# Substitutions in a minibinder against a histidine kinase

A tyrosine, its broad ring set beside a leucine and a valine, is the most distinctive residue of this site on a histidine kinase. The surrounding surface is mostly helical and mixes nonpolar side chains with an arginine and a pair of glutamates. A 66-residue minibinder lays two helices across it.

Target sequence: MLDREALVESYRGQLQVVLESKVEEFQMFGYDRVTDDDIWKFLKVKKWKKIDSDVRLYELVNDVLTVTANEYMTYLTVEAYQAPLWSFDEYENK

Starting binder: ITVESVRRLVGAIFDLLMAERPSGRETRAVDRVAARLYNRRMELFGLQVRREAARTGQTPAEVLAA

Modelled complex:
């Protein structure tokens, strides 16, 4: 069985510098609270769900380069609507 | 950040991409990705320079010389 999570994580080190470049891009546009881990999670959820062992590094680099702040913010909005109704401040609502 | 540092970054990424031994068709895709990275980094560098120039009252050329 292919373990997609392990495959994806094996690329993290090679992609780190491209992720950092994307973080700088977000900072230039005023989104300075978005981290490399946030962008990584977005990619795993939105772009790399069906990744397999045939994937090439250049494809992954391209995927990182094409993420925009608008695309990421749209993803956060959609994810919030799909979360349980109580989840927006779960600690405080208990 | 300098033009040379952008070139070094793009070169390092290109070398990593070539290490996967791309086919002839894949090499063209690698070239396009490397060019996209270079163009994006140069755009961000230019924005940083223009913001610094506006902040200090310098020209972009004066900021680059500093």
């Amino acid at each position: 069985m292919l373990d997609r999570e392990a495959l994806v994580e094996s690329y993290r080190g090679q992609l780190q510098v491209v992720l950092e470049s994307k973080v700088e891009e977000f900072q230039m546009f005023g989104y300075d609270r978005v981290t490399d881990d946030d962008i990584w999670k977005f990619l795993k959820v939105k772009k790399w769900k069906k990744i397999d062992s045939d994937v090439r590094l250049y494809e992954l680099v391209n995927d990182v380069l094409t993420v925009t702040a608008n695309e990421y913010m749209t993803y956060l909005t959609v994810e919030a609507y799909q979360a349980p109704l109580w989840s927006f401040d779960e600690y405080e609502n208990k | 950040i300098t033009v040379e540092s952008v070139r070094r970054l793009v070169g390092a990424i290109f070398d990593l991409l070539m290490a996967e031994r791309p086919s002839g068709r894949e090499t063209r895709a690698v070239d396009r990705v490397a060019a996209r990275l270079y163009n994006r980094r140069m755009e961000l560098f230019g924005l940083q320079v223009r913001r610094e120039a506006a902040r200090t009252g310098q020209t972009p050329a004066e900021v680059l010389a500093a």

All structures and binding changes here are computed from modelled interfaces, not measured. Each round alters the baseline, the best design so far, and is compared with it. Substitutions always refer to the binder.

## E20W

The predicted effect of E20W is negative. In the binder's first helix, Glu20 forms a salt bridge with target Arg56 and hydrogen bonds involving the backbone with Arg56 and Leu57. Tryptophan still touches both and reaches target Tyr11 and Gln14, but apparently cannot make up for the lost polar links.

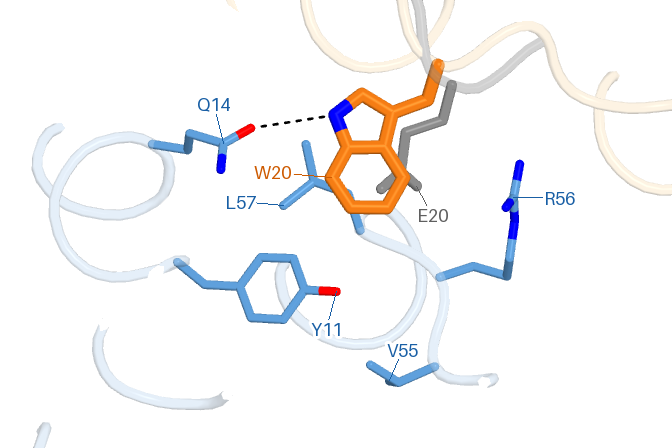
E20W near target Tyr11, Gln14, Arg56 and Leu57, with the old side chain gray, the new one orange and target residues blue. Dashes in these pictures mark polar contacts in a single prediction; the text goes by what most predictions agree on, which may be fewer bonds.

## V33K

V33K is computed to be strongly unfavorable. Val33, in the binder's second helix, rests against target Val61 and Asn62. The lysine variant cannot be placed reliably, so its contacts are unknown, though burying a long, charged side chain here is a plausible cost.

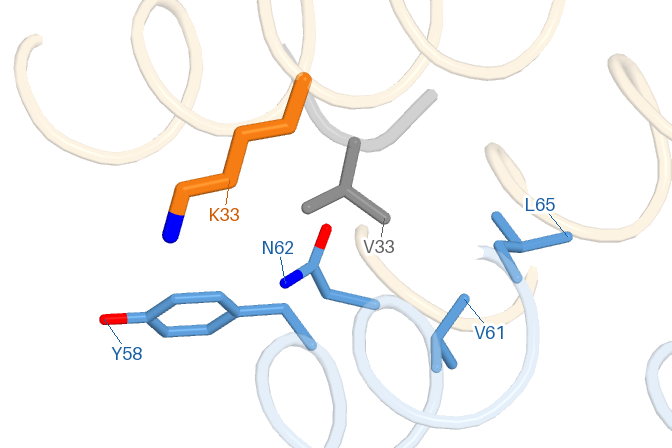
V33K with target Tyr58, Val61, Asn62 and Leu65.

## L17K

L17K is predicted to be harmful. Binder Leu17 lies against target Leu57 and Tyr58 from the first helix, whereas lysine finds no lasting partner. Its charge probably favors water over this nonpolar patch.

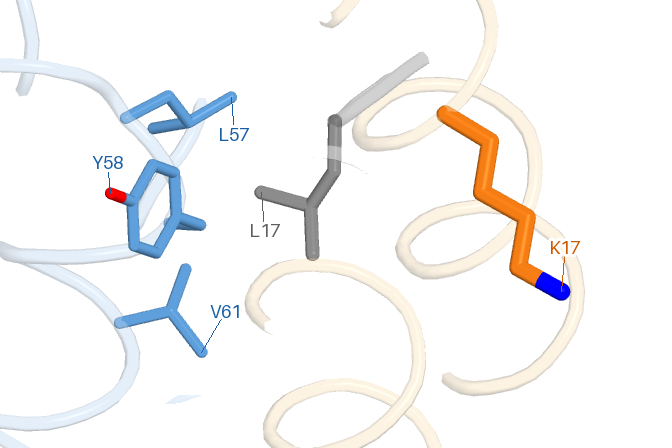
L17K beside target Leu57, Tyr58 and Val61.

## L17M

For L17M, the predicted effect is positive, and the variant becomes the baseline. Methionine keeps the contacts with target Leu57 and Tyr58 and adds Val61. Flexible like lysine but uncharged, it seems to fit the patch more fully than leucine. The gain comes even though binder Glu20 loses its salt bridge to target Arg56.

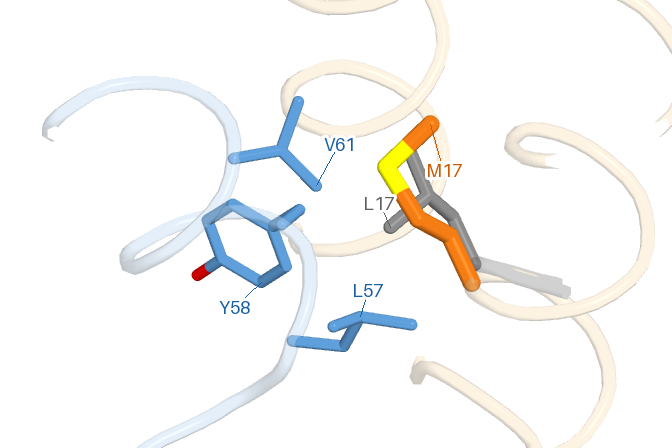
L17M beside target Leu57, Tyr58 and Val61.

## I13V, L16M and L47I

Together, I13V, L16M and L47I are computed to be favorable, and all enter the baseline. Each position keeps its target partners: Val18 and Val61 for position 13, Gln14 for 16, and Met28 and Phe29 for 47 in the second helix. Nearby, binder Leu44 gains contact with Met28 and Phe29, while binder Gln48 and Arg51 stop packing against Met28. A better nonpolar fit may be responsible, but no single substitution can be credited.

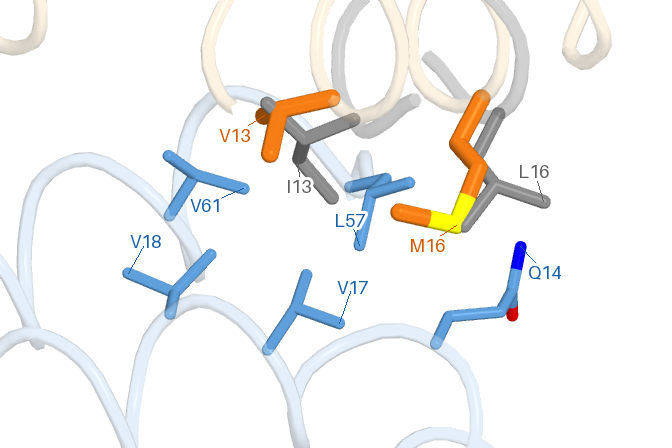
I13V and L16M among target Gln14, Val17, Val18, Leu57 and Val61.

## V30Y, V33W and R36N

The combination of V30Y, V33W and R36N is predicted to be very harmful. Along the binder's second helix, Tyr30 stays on target Tyr58 and adds a hydrogen bond to Arg56. Binder Trp33 keeps target Val61 but loses Asn62, and binder Asn36 lacks the arginine's hydrogen bond to Asn62. The large rings may crowd the interface, although their effect cannot be separated from that of the lost bond.

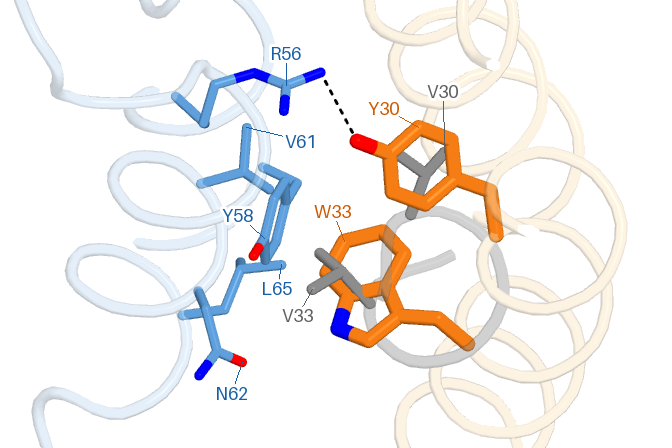
V30Y and V33W facing target Arg56, Tyr58, Val61 and Asn62.

## L37V

L37V has a strongly negative predicted effect. Both leucine and valine touch target Leu65 from the middle of the second helix, so the contacts do not explain the drop. Valine's shorter reach and lower helix propensity are possible causes.

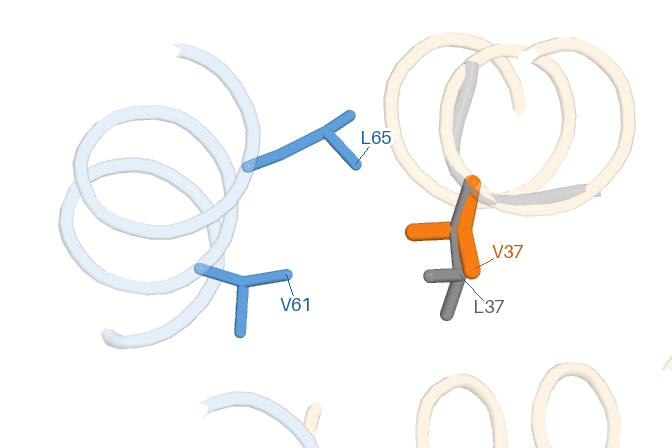
L37V next to target Val61 and Leu65.

## L44Y

L44Y is computed to be unfavorable. Farther along the second helix, binder Leu44 spans target Glu25, Met28 and Phe29. Tyrosine adds a hydrogen bond to Glu25, but both it and binder Ile47 lose touch with Phe29. Covering that ring appears to be worth more than the new bond.

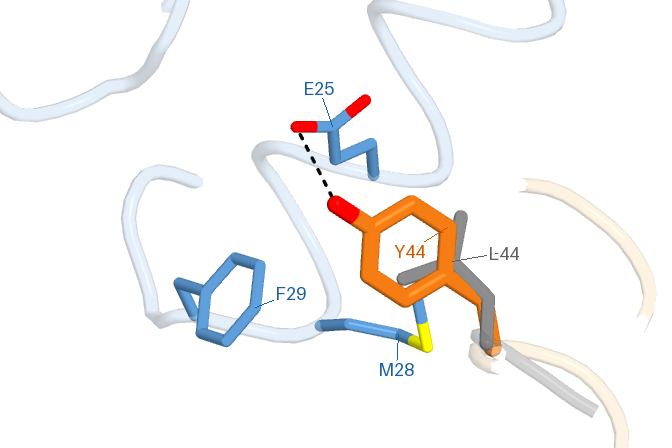
L44Y against target Glu25, Met28 and Phe29.

## L37W

The substitution L37W is predicted to be very harmful. Tryptophan retains target Leu65, reaches Val18 and hydrogen-bonds to Ser21, while binder Arg41 ceases to pack against that serine. Added contacts need not mean a better fit: with valine also faring badly, the space seems sized for leucine.

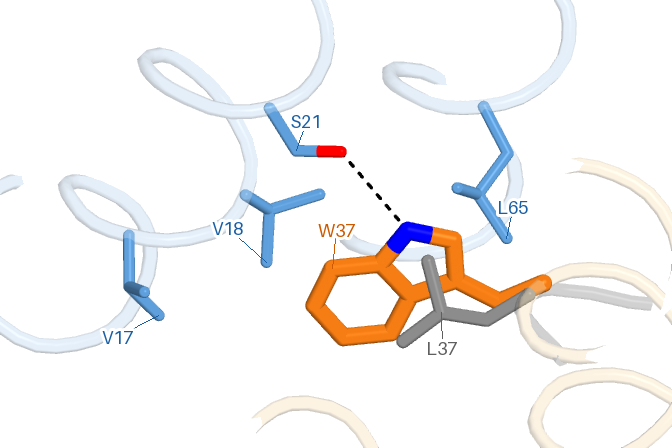
L37W among target Val17, Val18, Ser21 and Leu65.

## R36I

With R36I, the predicted effect is negative. Binder Arg36 hydrogen-bonds to target Asn62, and isoleucine trades this for nonpolar contact with Leu65. The position probably benefits from a long hydrogen-bond donor.

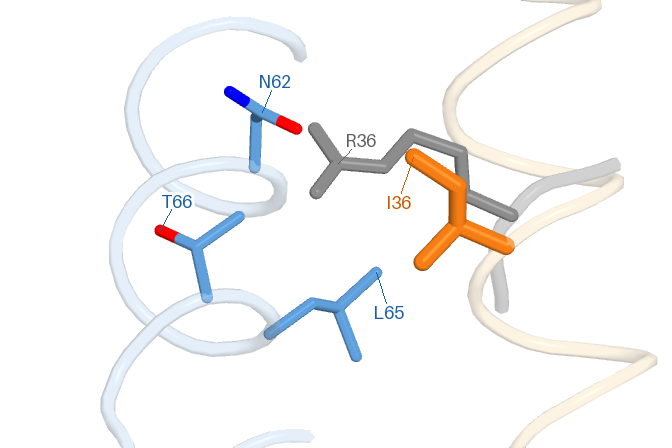
R36I near target Asn62, Leu65 and Thr66.

## L44V

L44V is computed to be unfavorable. Valine keeps the leucine's contact with target Glu25 but falls short of Met28 and Phe29. As with tyrosine, the penalty accompanies a loss of Phe29, suggesting that position 44 needs the shape to reach it.

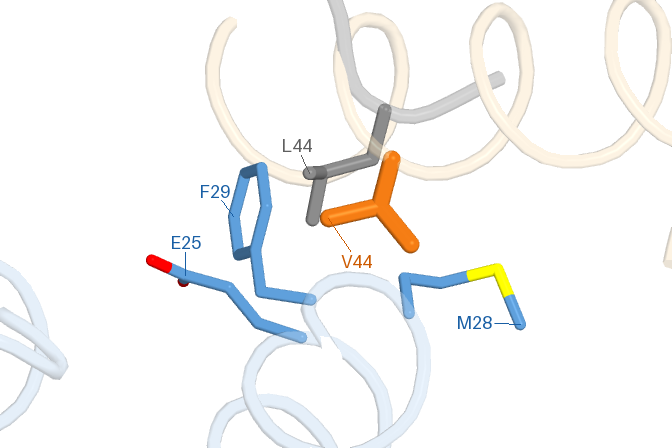
L44V against target Glu25, Met28 and Phe29.

## I1R

I1R is predicted to be harmless but brings no clear gain, so the baseline stands. Ile1, at the binder's N terminus, only grazes target Glu24 and Met28, and arginine makes no persistent contact. There is apparently little to lose here.

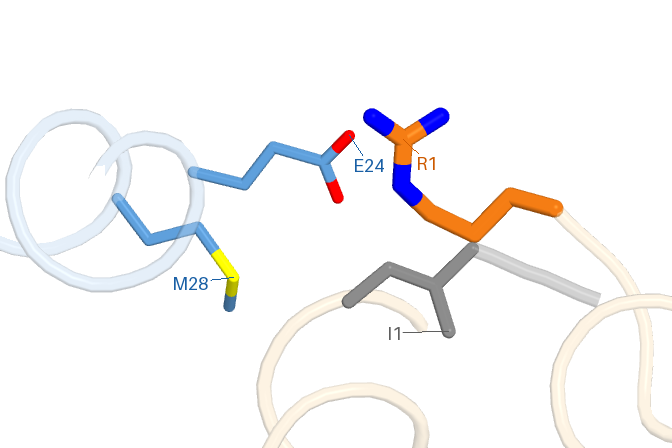
I1R with target Glu24 and Met28.

## E20P, R36Q and I47M

The joint predicted effect of E20P, R36Q and I47M is strongly negative. In the baseline, binder Glu20 hydrogen-bonds with target Tyr11, Arg56 and Leu57, whereas proline merely brushes Arg56 and may distort the helix. Binder Gln36 loses the bond to target Asn62 and hardly reaches Leu65, while binder Met47 retains target Met28 and Phe29. The missing polar links are a likely cause, but this round cannot apportion the cost.

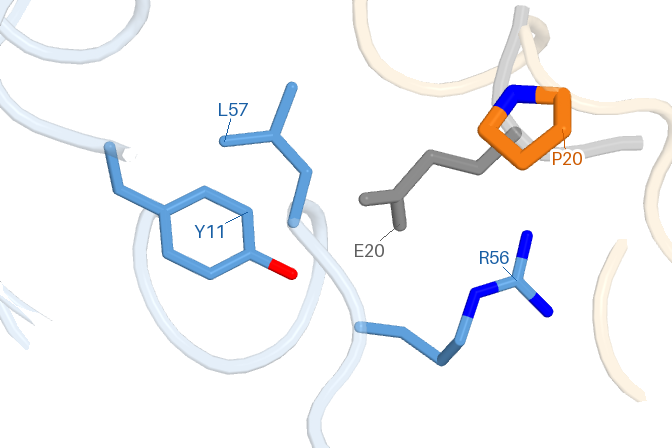
E20P beside target Tyr11, Arg56 and Leu57.

## A66Q

A66Q is predicted to be helpful and joins the baseline. Neither alanine nor glutamine at the binder's C terminus is in sustained contact with the target, so the interface offers no explanation.

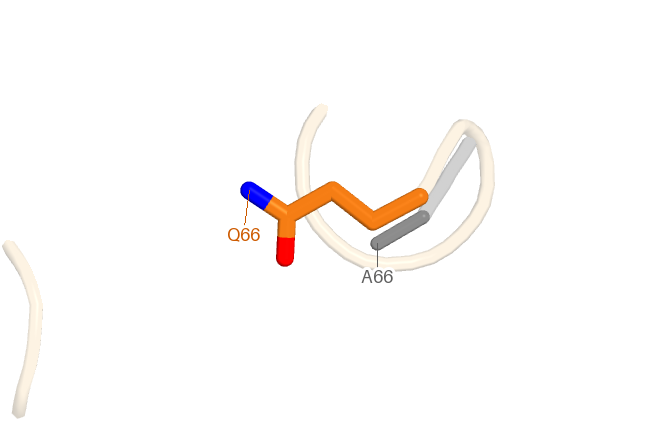
A66Q, with no target residue close enough to be drawn.

## I47D

I47D is computed to be unfavorable. Binder Ile47 covers target Met28 and Phe29. Aspartate keeps only Met28, and binder Leu44 also loses Phe29. A short, charged side chain is presumably a poor match for this hydrophobic pair.

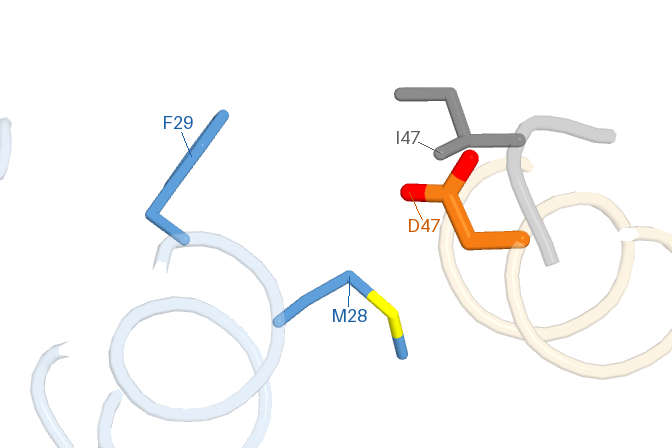
I47D facing target Met28 and Phe29.

## R51V

The predicted effect of R51V is negative. Late in the second helix, binder Arg51 hydrogen-bonds to the backbone of target Met28. Valine has neither the length nor a side-chain donor and loses contact with the target, which probably accounts for the decline.

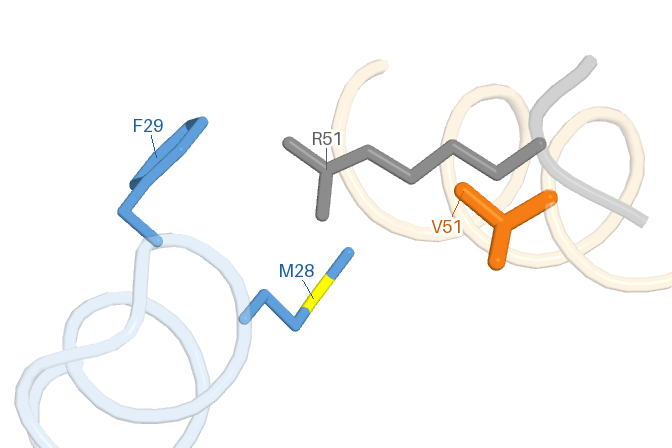
R51V near target Met28 and Phe29.

## V30I

V30I is computed to be roughly neutral and is not carried forward. Either side chain rests on target Tyr58, though with isoleucine, binder Val33 slips off that ring and binder Glu26 stops packing against target Arg56. The extra carbon seems tolerated without adding anything overall.

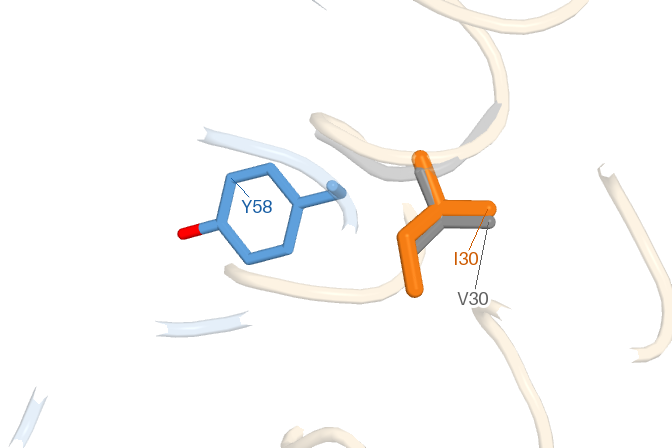
V30I against target Tyr58.

## The design with I13V, L16M, L17M, L47I and A66Q

The best design of the series carries these five substitutions, and its predicted binding is far better than that of the start.

Final binder: ITVESVRRLVGAVFDMMMAERPSGRETRAVDRVAARLYNRRMELFGIQVRREAARTGQTPAEVLAQ

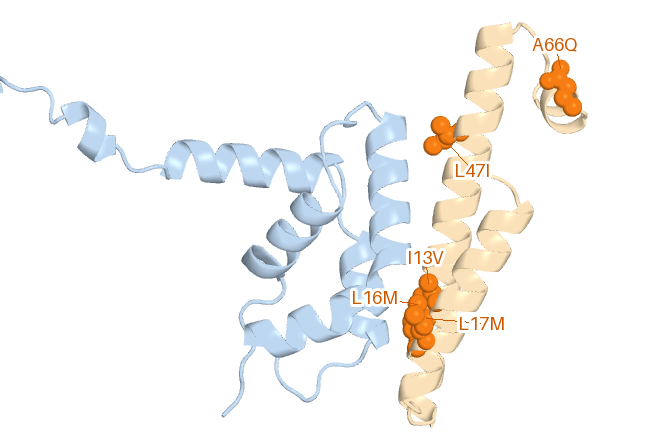
The final complex, with the target pale blue, the binder pale orange and side chains that differ from the start as orange spheres.

## What the predictions favor

The predictions favor a core of medium-sized nonpolar side chains. On the binder, this means methionine at 17 against target Leu57, Tyr58 and Val61, valine or isoleucine at 30 on Tyr58, valine at 33 over Val61, and leucine at 37 on Leu65. Binder Leu44 and Ile47 cover a second patch, formed by target Met28 and Phe29.

Around this core, they favor polar residues with enough reach to form hydrogen bonds: binder Glu20 to target Tyr11, Arg56 and Leu57, binder Arg36 to target Asn62, and binder Arg51 to the backbone of target Met28.

They disfavor charge at binder positions 17, 33 and 47, replacing leucine at 37 or 44 with a shorter valine or a bulky aromatic ring, and exchanging the polar links at 20, 36 or 51 for hydrophobic side chains.